# Changing a minibinder against a nucleotidyltransferase domain-containing protein

The target, a nucleotidyltransferase domain-containing protein: MVPSEDRYHRLWRSIYNVLTHQGLKISRVAKAGSRAKQQYRPDSDMDIIFAVVGDPSKREFYPKLIKVMNDNFRTEHVYPGDSYNVVHIDFIRGGKFVLVLLTEKEFDNQHGQNIEYRRDNL

The starting binder, 70 residues long: HKKGGKSKKSEERRREMREFMAFFQAQMARFRRLIRKNPGKKEKAKRYYRYLKYFRKWFNYLAEEFKKLQ

The two are predicted to dock like this:
Amino acid sequence: MVPSEDRYHRLWRSIYNVLTHQGLKISRVAKAGSRAKQQYRPDSDMDIIFAVVGDPSKREFYPKLIKVMNDNFRTEHVYPGDSYNVVHIDFIRGGKFVLVLLTEKEFDNQHGQNIEYRRDNL
Amino acid sequence: HKKGGKSKKSEERRREMREFMAFFQAQMARFRRLIRKNPGKKEKAKRYYRYLKYFRKWFNYLAEEFKKLQ
């Protein structure tokens, strides 16, 4: 079953909360990729970007990120991407996320049709 | 071990790194088992092999970083 936009929103909120409890300081969140461009199929991945404060090394946090996602959600698979800052999450109840972690500087340098969620929703 | 454990933070970091390496190694073992349990499922095997390859890449990275902490 293809998740609704509301379910995808609730899922990234849950991910945000879990990572925040692990000590990750996330200051900004944006939807990216085909869903941000409104050029997506219902079964397209949800590409979500988190801007992380004061984390100079994604390599050190990356193994924790994979394990935390695997341990805290009902997932079919959680697996690394080719880049240090990308995690793929396949949820058992449907839905595929591509989670991207950026520094705040990297986030500011991202251009295009990303849709940033409002601060009051964080 | 020329660099020795100098602080509680350094010892905690080494312990954390060992835990992550063990977790990634367990994931590699898991996907090897999934490949074996699904003979004739070529599309699943290709997918699991790709995941195995990514976990192996990151295990090797962690192992090299762990050596630097010693």

Two binder helices lie across a target helix (Y62 to N70), a strand (E76 to P80) and nearby loop residues, including R59, D82 and Y84. All structures and binding effects here are computed, not measured.

## 1. F31Y

Problem: What does F31Y, in helix 1, do to affinity for the target?

Solution: It raises predicted affinity greatly. Phenylalanine only packs against target H77, while tyrosine keeps that contact and adds a hydrogen bond. The new hydroxyl probably accounts for the gain by giving the histidine a polar partner. The change is kept.

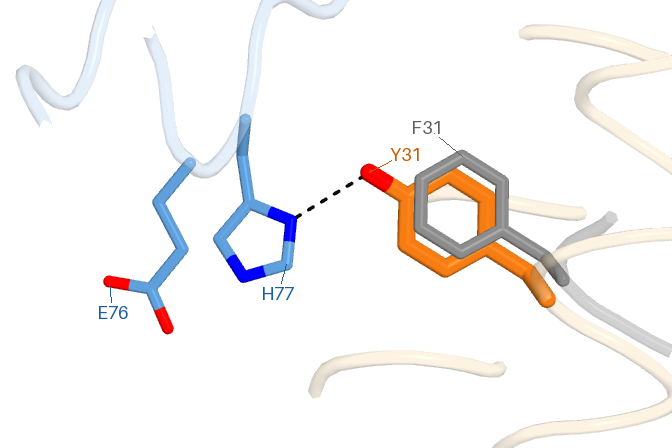
F31Y beside target E76 and H77, with the old side chain gray, the new one orange and target residues blue. The close-ups each come from a single predicted structure, whose polar contacts are dashed; only those that persist from model to model count as bonds in the text.

## 2. W58Y

Problem: Is W58Y, in helix 2, worth keeping for binding?

Solution: It makes little predicted difference. Both rings touch target Y62 and Y84. Tyrosine trades target P80 for P63 and hydrogen-bonds to the R59 backbone. At target D82, binder Y54 gains a hydrogen bond while binder K57 loses a salt bridge. These exchanges may cancel, and W58 stays.

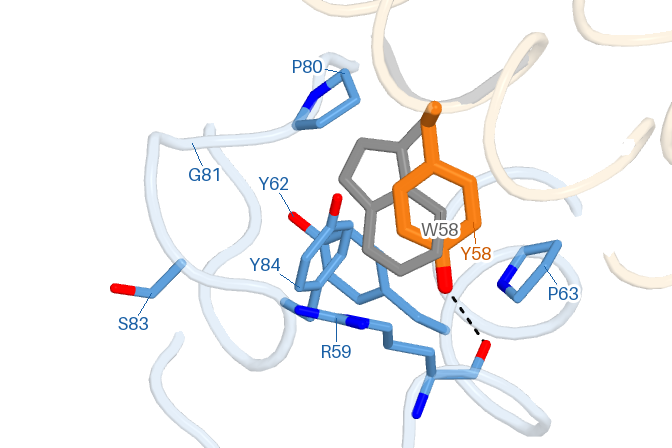
W58Y with target R59, Y62, P63, P80 and Y84.

## 3. Y51I

Problem: Could Y51I, in helix 2, strengthen binding?

Solution: Yes, predicted binding improves. Tyrosine touches target H77 and Y79, isoleucine only Y79. Binder R47 gains a salt bridge with target D90, though it also nears the like-charged target K96. The smaller side chain may let this edge settle more favorably. I51 is carried forward.

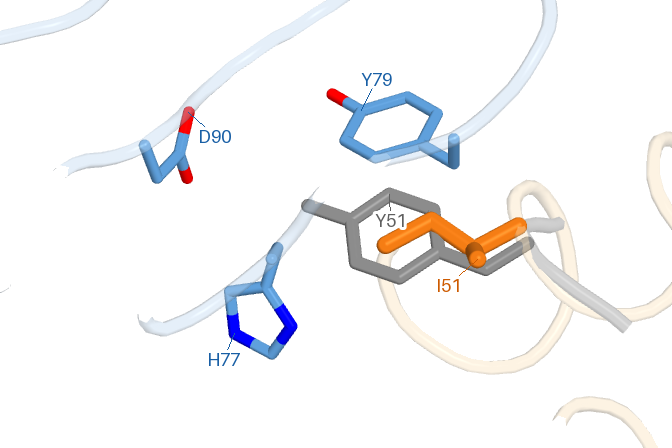
Y51I with target H77, Y79 and D90.

## 4. Y61W

Problem: Does Y61W, in helix 2, favor or disfavor binding?

Solution: It favors binding in the model. Tyrosine rests on target R59, and tryptophan reaches P63 as well. Its broader ring plausibly buries more of the nonpolar proline surface. W61 is adopted.

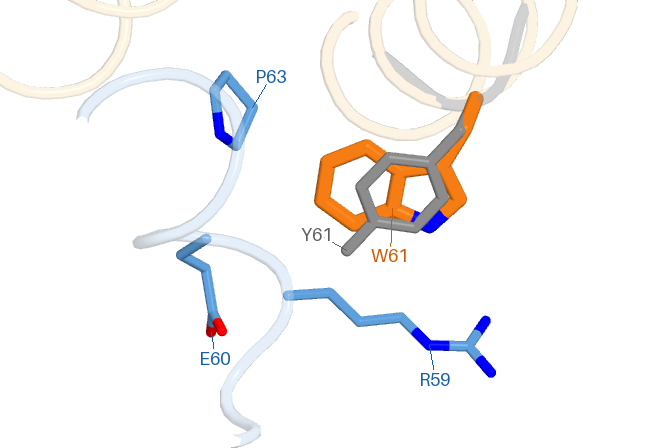
Y61W with target R59, E60 and P63.

## 5. Q25L

Problem: Which should bind more tightly, the variant with Q25L in helix 1 or the best design so far?

Solution: They look equivalent in the prediction. Neither side chain makes lasting contact with the target, so the added hydrophobicity apparently has nothing to act on. Q25 remains.

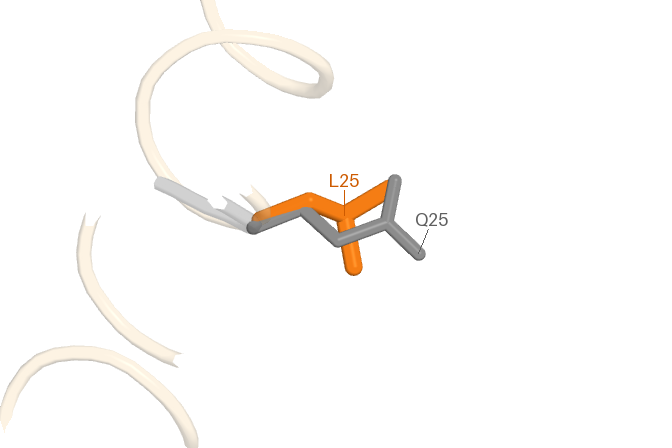
Q25L, with no target residue near enough to draw.

## 6. Y54F

Problem: How does Y54F, in helix 2, affect affinity?

Solution: It reduces predicted affinity. Tyrosine lies against target P80, G81 and D82. Phenylalanine, lacking the hydroxyl, touches these and Y79 too, so the contacts do not explain the loss. Y54 stays.

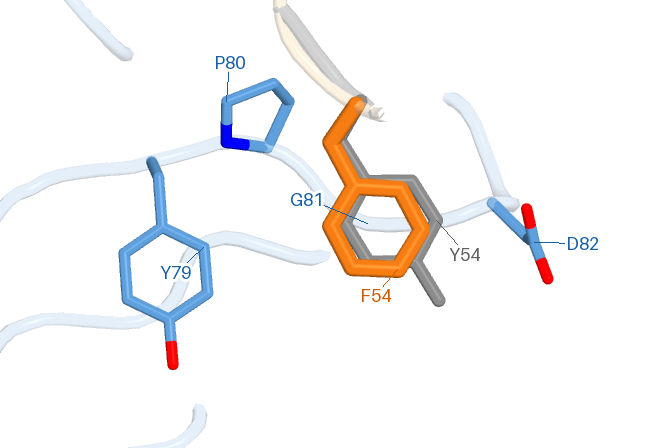
Y54F with target Y79, P80, G81 and D82.

## 7. F20N, F23Y, R30K and I51V

Problem: F20N, F23Y and R30K in helix 1, with I51V in helix 2: keep or discard?

Solution: Discard, as predicted binding worsens. F20 covers target P63, K64 and K67, but the small, polar asparagine reaches only P63. Y23 keeps target I66 and K67 and hydrogen-bonds to N70, where F23 only packs. K30 loses arginine's hydrogen bond to the target E76 backbone, while V51 still meets target Y79.

Elsewhere, binder R13 pairs with target E60 and binder W58 touches target S83, but binder W61 leaves target P63. Reduced nonpolar burial may contribute, though no single change can be blamed.

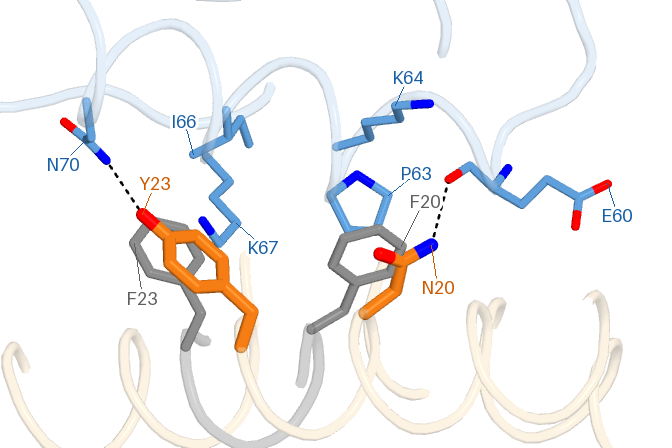
F23Y and F20N with target P63, K64, I66, K67 and N70.

## 8. F20D, I51M, Y54M and K57Y

Problem: Could F20D in helix 1, with I51M, Y54M and K57Y in helix 2, boost binding?

Solution: No, predicted binding weakens, and the binder docks differently. Position 20 leaves the target helix, and its aspartate forms salt bridges with target R74 and R93. Position 51 moves from target Y79 to V18 and H21, and position 54 from target P80–D82 to S14 and V18. Y57 rests on target R10, whereas K57 bonds to D82. The new contacts apparently cannot replace the old, and the set is dropped.

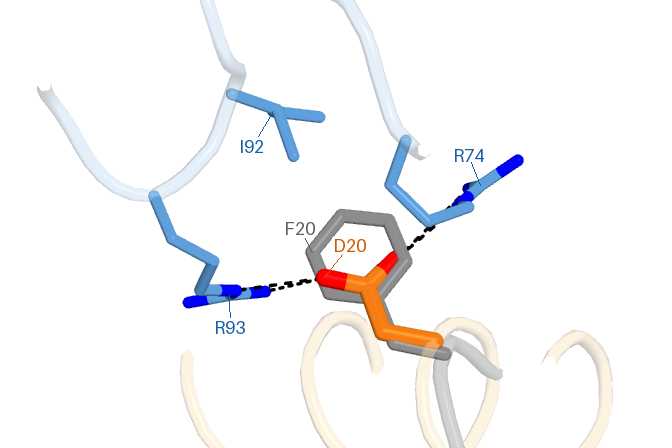
F20D with target R74, I92 and R93, the old binder laid onto the new pose.

## 9. Y54L

Problem: Does Y54L, in helix 2, help or hinder binding?

Solution: It is predicted to do neither. Leucine keeps tyrosine's contacts with target P80, G81 and D82 and adds Y79. Neither a ring nor a hydroxyl therefore seems essential, although phenylalanine touches the same residues and fares worse. Y54 is retained.

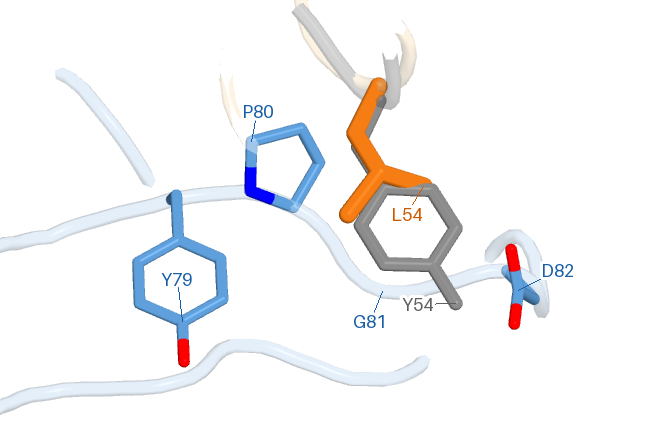
Y54L with target Y79, P80, G81 and D82.

## 10. Y54I

Problem: Compare Y54I, in helix 2, with the best design so far: which should bind more tightly?

Solution: The best design so far, by prediction. Isoleucine holds target P80 but loses G81 and D82. Binder K57 loses its salt bridge to target D82, binder W58 loses its hydrogen bond to the target G81 backbone, and contact with target P63 passes from binder W61 to W58. Isoleucine branches closer to the backbone than leucine and may fit this loop less well. Y54 stays.

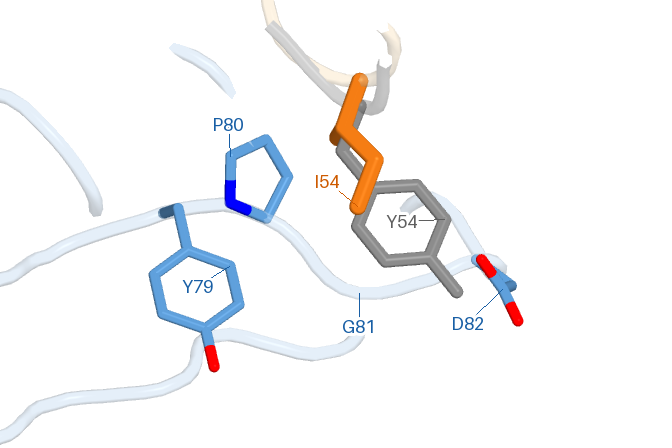
Y54I with target Y79, P80, G81 and D82.

## 11. E16I, F24S, I51Y and K57Y

Problem: What do E16I and F24S in helix 1, with I51Y and K57Y in helix 2, do to affinity?

Solution: They lower predicted affinity sharply. The variant has no reliable placement, so its contacts cannot be read. Beforehand, E16 only grazes target K64, F24 covers P63 and I66, I51 meets Y79, and K57 bonds to D82. Losing a buried ring and a charge pair could be costly, but the effects cannot be separated. None of the changes is kept.

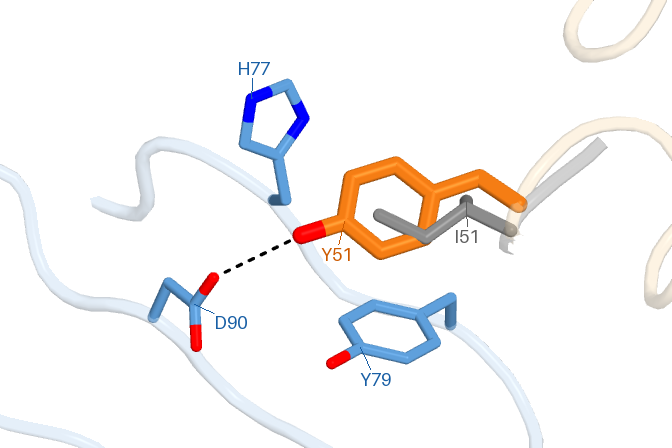
I51Y with target H77, Y79 and D90.

## 12. H1M, F20L, F24Y and K68L

Problem: H1M in the N-terminal loop, F20L and F24Y in helix 1, and K68L in helix 2: keep or discard?

Solution: Keep, as predicted binding improves. L20 covers target P63, K64 and K67, as phenylalanine does. Y24 retains the packing on target P63 and I66 and adds a hydrogen bond to the P63 backbone. Binder W61 also reaches target E60. Positions 1 and 68 have no persistent target contact before or after. Positions 20 and 24 are the likelier contributors, but this variant cannot divide the credit.

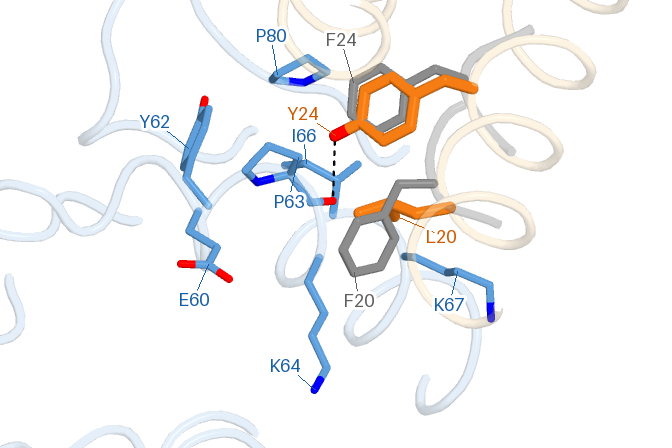
F20L and F24Y with target E60, P63, K64, I66 and K67.

## 13. L20F

Problem: Could L20F, restoring phenylalanine in helix 1, boost binding?

Solution: No, it reduces predicted binding. The ring touches target P63 and K64 but loses leucine's contact with K67. Packing on target E60 shifts from binder W61 to R13. This isolated reversal supports a contribution from leucine, which may fit better alongside binder Y24. L20 stays.

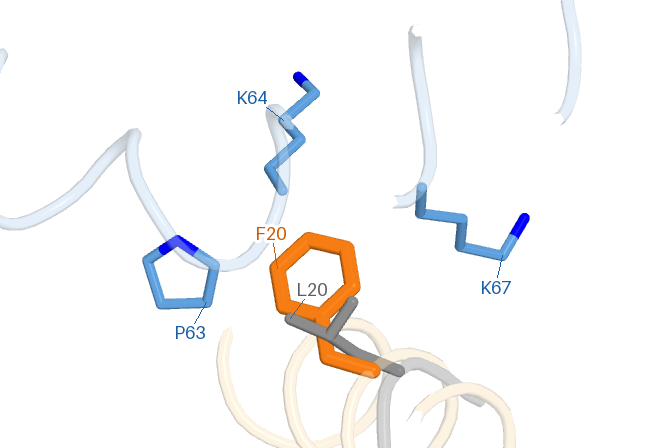
L20F with target P63, K64 and K67.

## 14. F23K

Problem: Does F23K, in helix 1, favor or disfavor binding?

Solution: It strongly disfavors binding in the model. Phenylalanine packs against target I66, K67 and N70, while lysine finds no stable partner. Binder L20 loses target K64 and K67, and binder Y24 loses its hydrogen bond. Binder W58 gains target S83 and binder E65 pairs with target R59, evidently without compensating. A positive charge probably suits neither the nonpolar I66 nor the like-charged K67. F23 is retained.

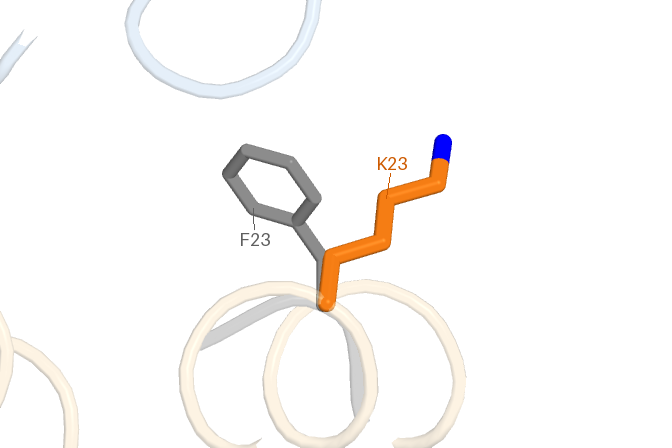
F23K, with the old binder laid onto the new pose and no target residue near enough to draw.

## 15. R13K

Problem: Which should bind more tightly, the variant with R13K in helix 1 or the best design so far?

Solution: Neither, according to the prediction. Both side chains form a salt bridge with target E60, suggesting that either positive group serves. R13 remains.

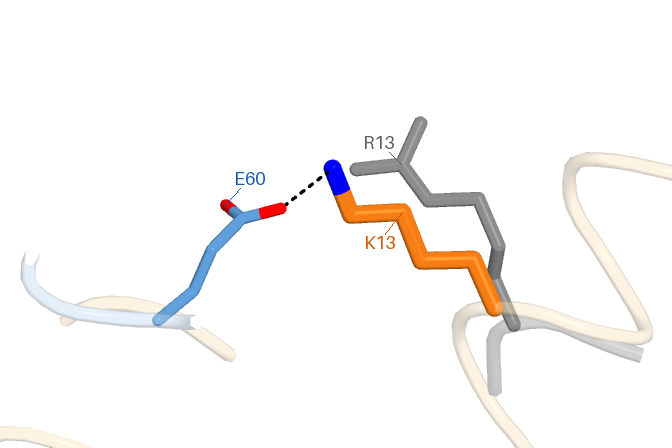
R13K with target E60.

## 16. L68K

Problem: What does L68K, restoring lysine in helix 2, do to affinity?

Solution: It leaves predicted affinity about level. Neither residue engages the target consistently, so K68L probably adds little to variant 12. L68 stays.

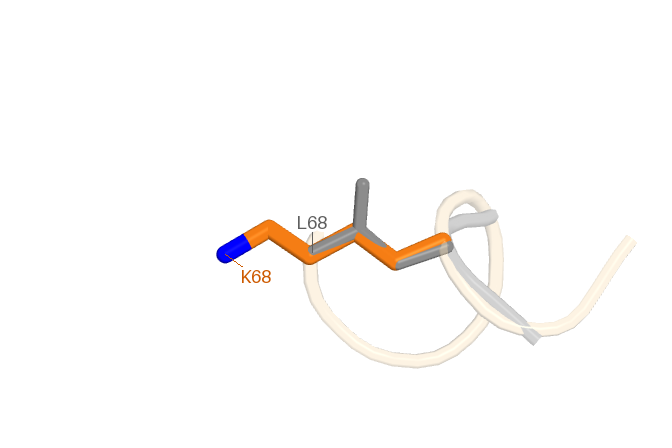
L68K, with no target residue near enough to draw.

## What this target wants from a binder

The best design overall is variant 12: MKKGGKSKKSEERRREMRELMAFYQAQMARYRRLIRKNPGKKEKAKRYYRILKYFRKWFNWLAEEFKLLQ

It carries H1M, F20L, F24Y, F31Y, Y51I, Y61W and K68L. Its interface is confidently modelled, and its predicted binding is far better than that of the starting binder.

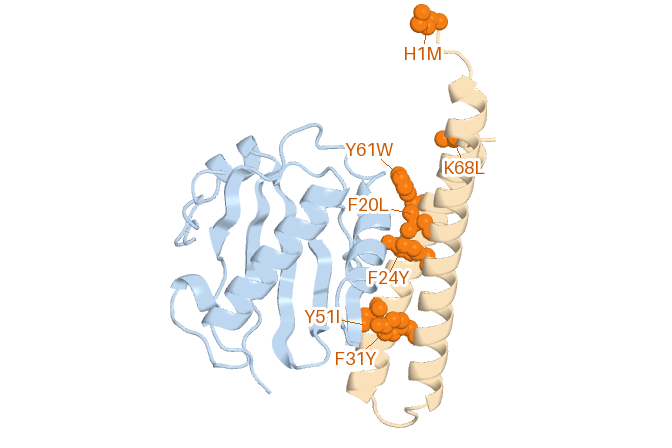
The final complex, with the target pale blue, the binder pale orange and side chains that differ from the start as orange spheres.

The predictions favor nonpolar cover for the target helix around P63, I66 and K67: leucine at binder position 20, phenylalanine at 23 and tryptophan at 61. Tyrosine at 24 adds a backbone hydrogen bond, though it is never tested alone. Binder F55 and L62 also pack here and are never varied.

Along the target strand and loop, the predictions favor tyrosine at 31 to hydrogen-bond with H77, isoleucine at 51 against Y79, tyrosine or leucine at 54, and tryptophan or tyrosine at 58. Around this core, positive binder residues at 13, 47 and 57 pair with target E60, D90 and D82, while binder R30 bonds to the target E76 backbone.

The predictions argue against lysine at 23, phenylalanine or isoleucine at 54, and phenylalanine at 20 in the final design. Combinations that put small polar residues at 20 or 24 also fare poorly, although the cause is not isolated. The changes tried at 25 and 68, which lack lasting target contact, make little predicted difference.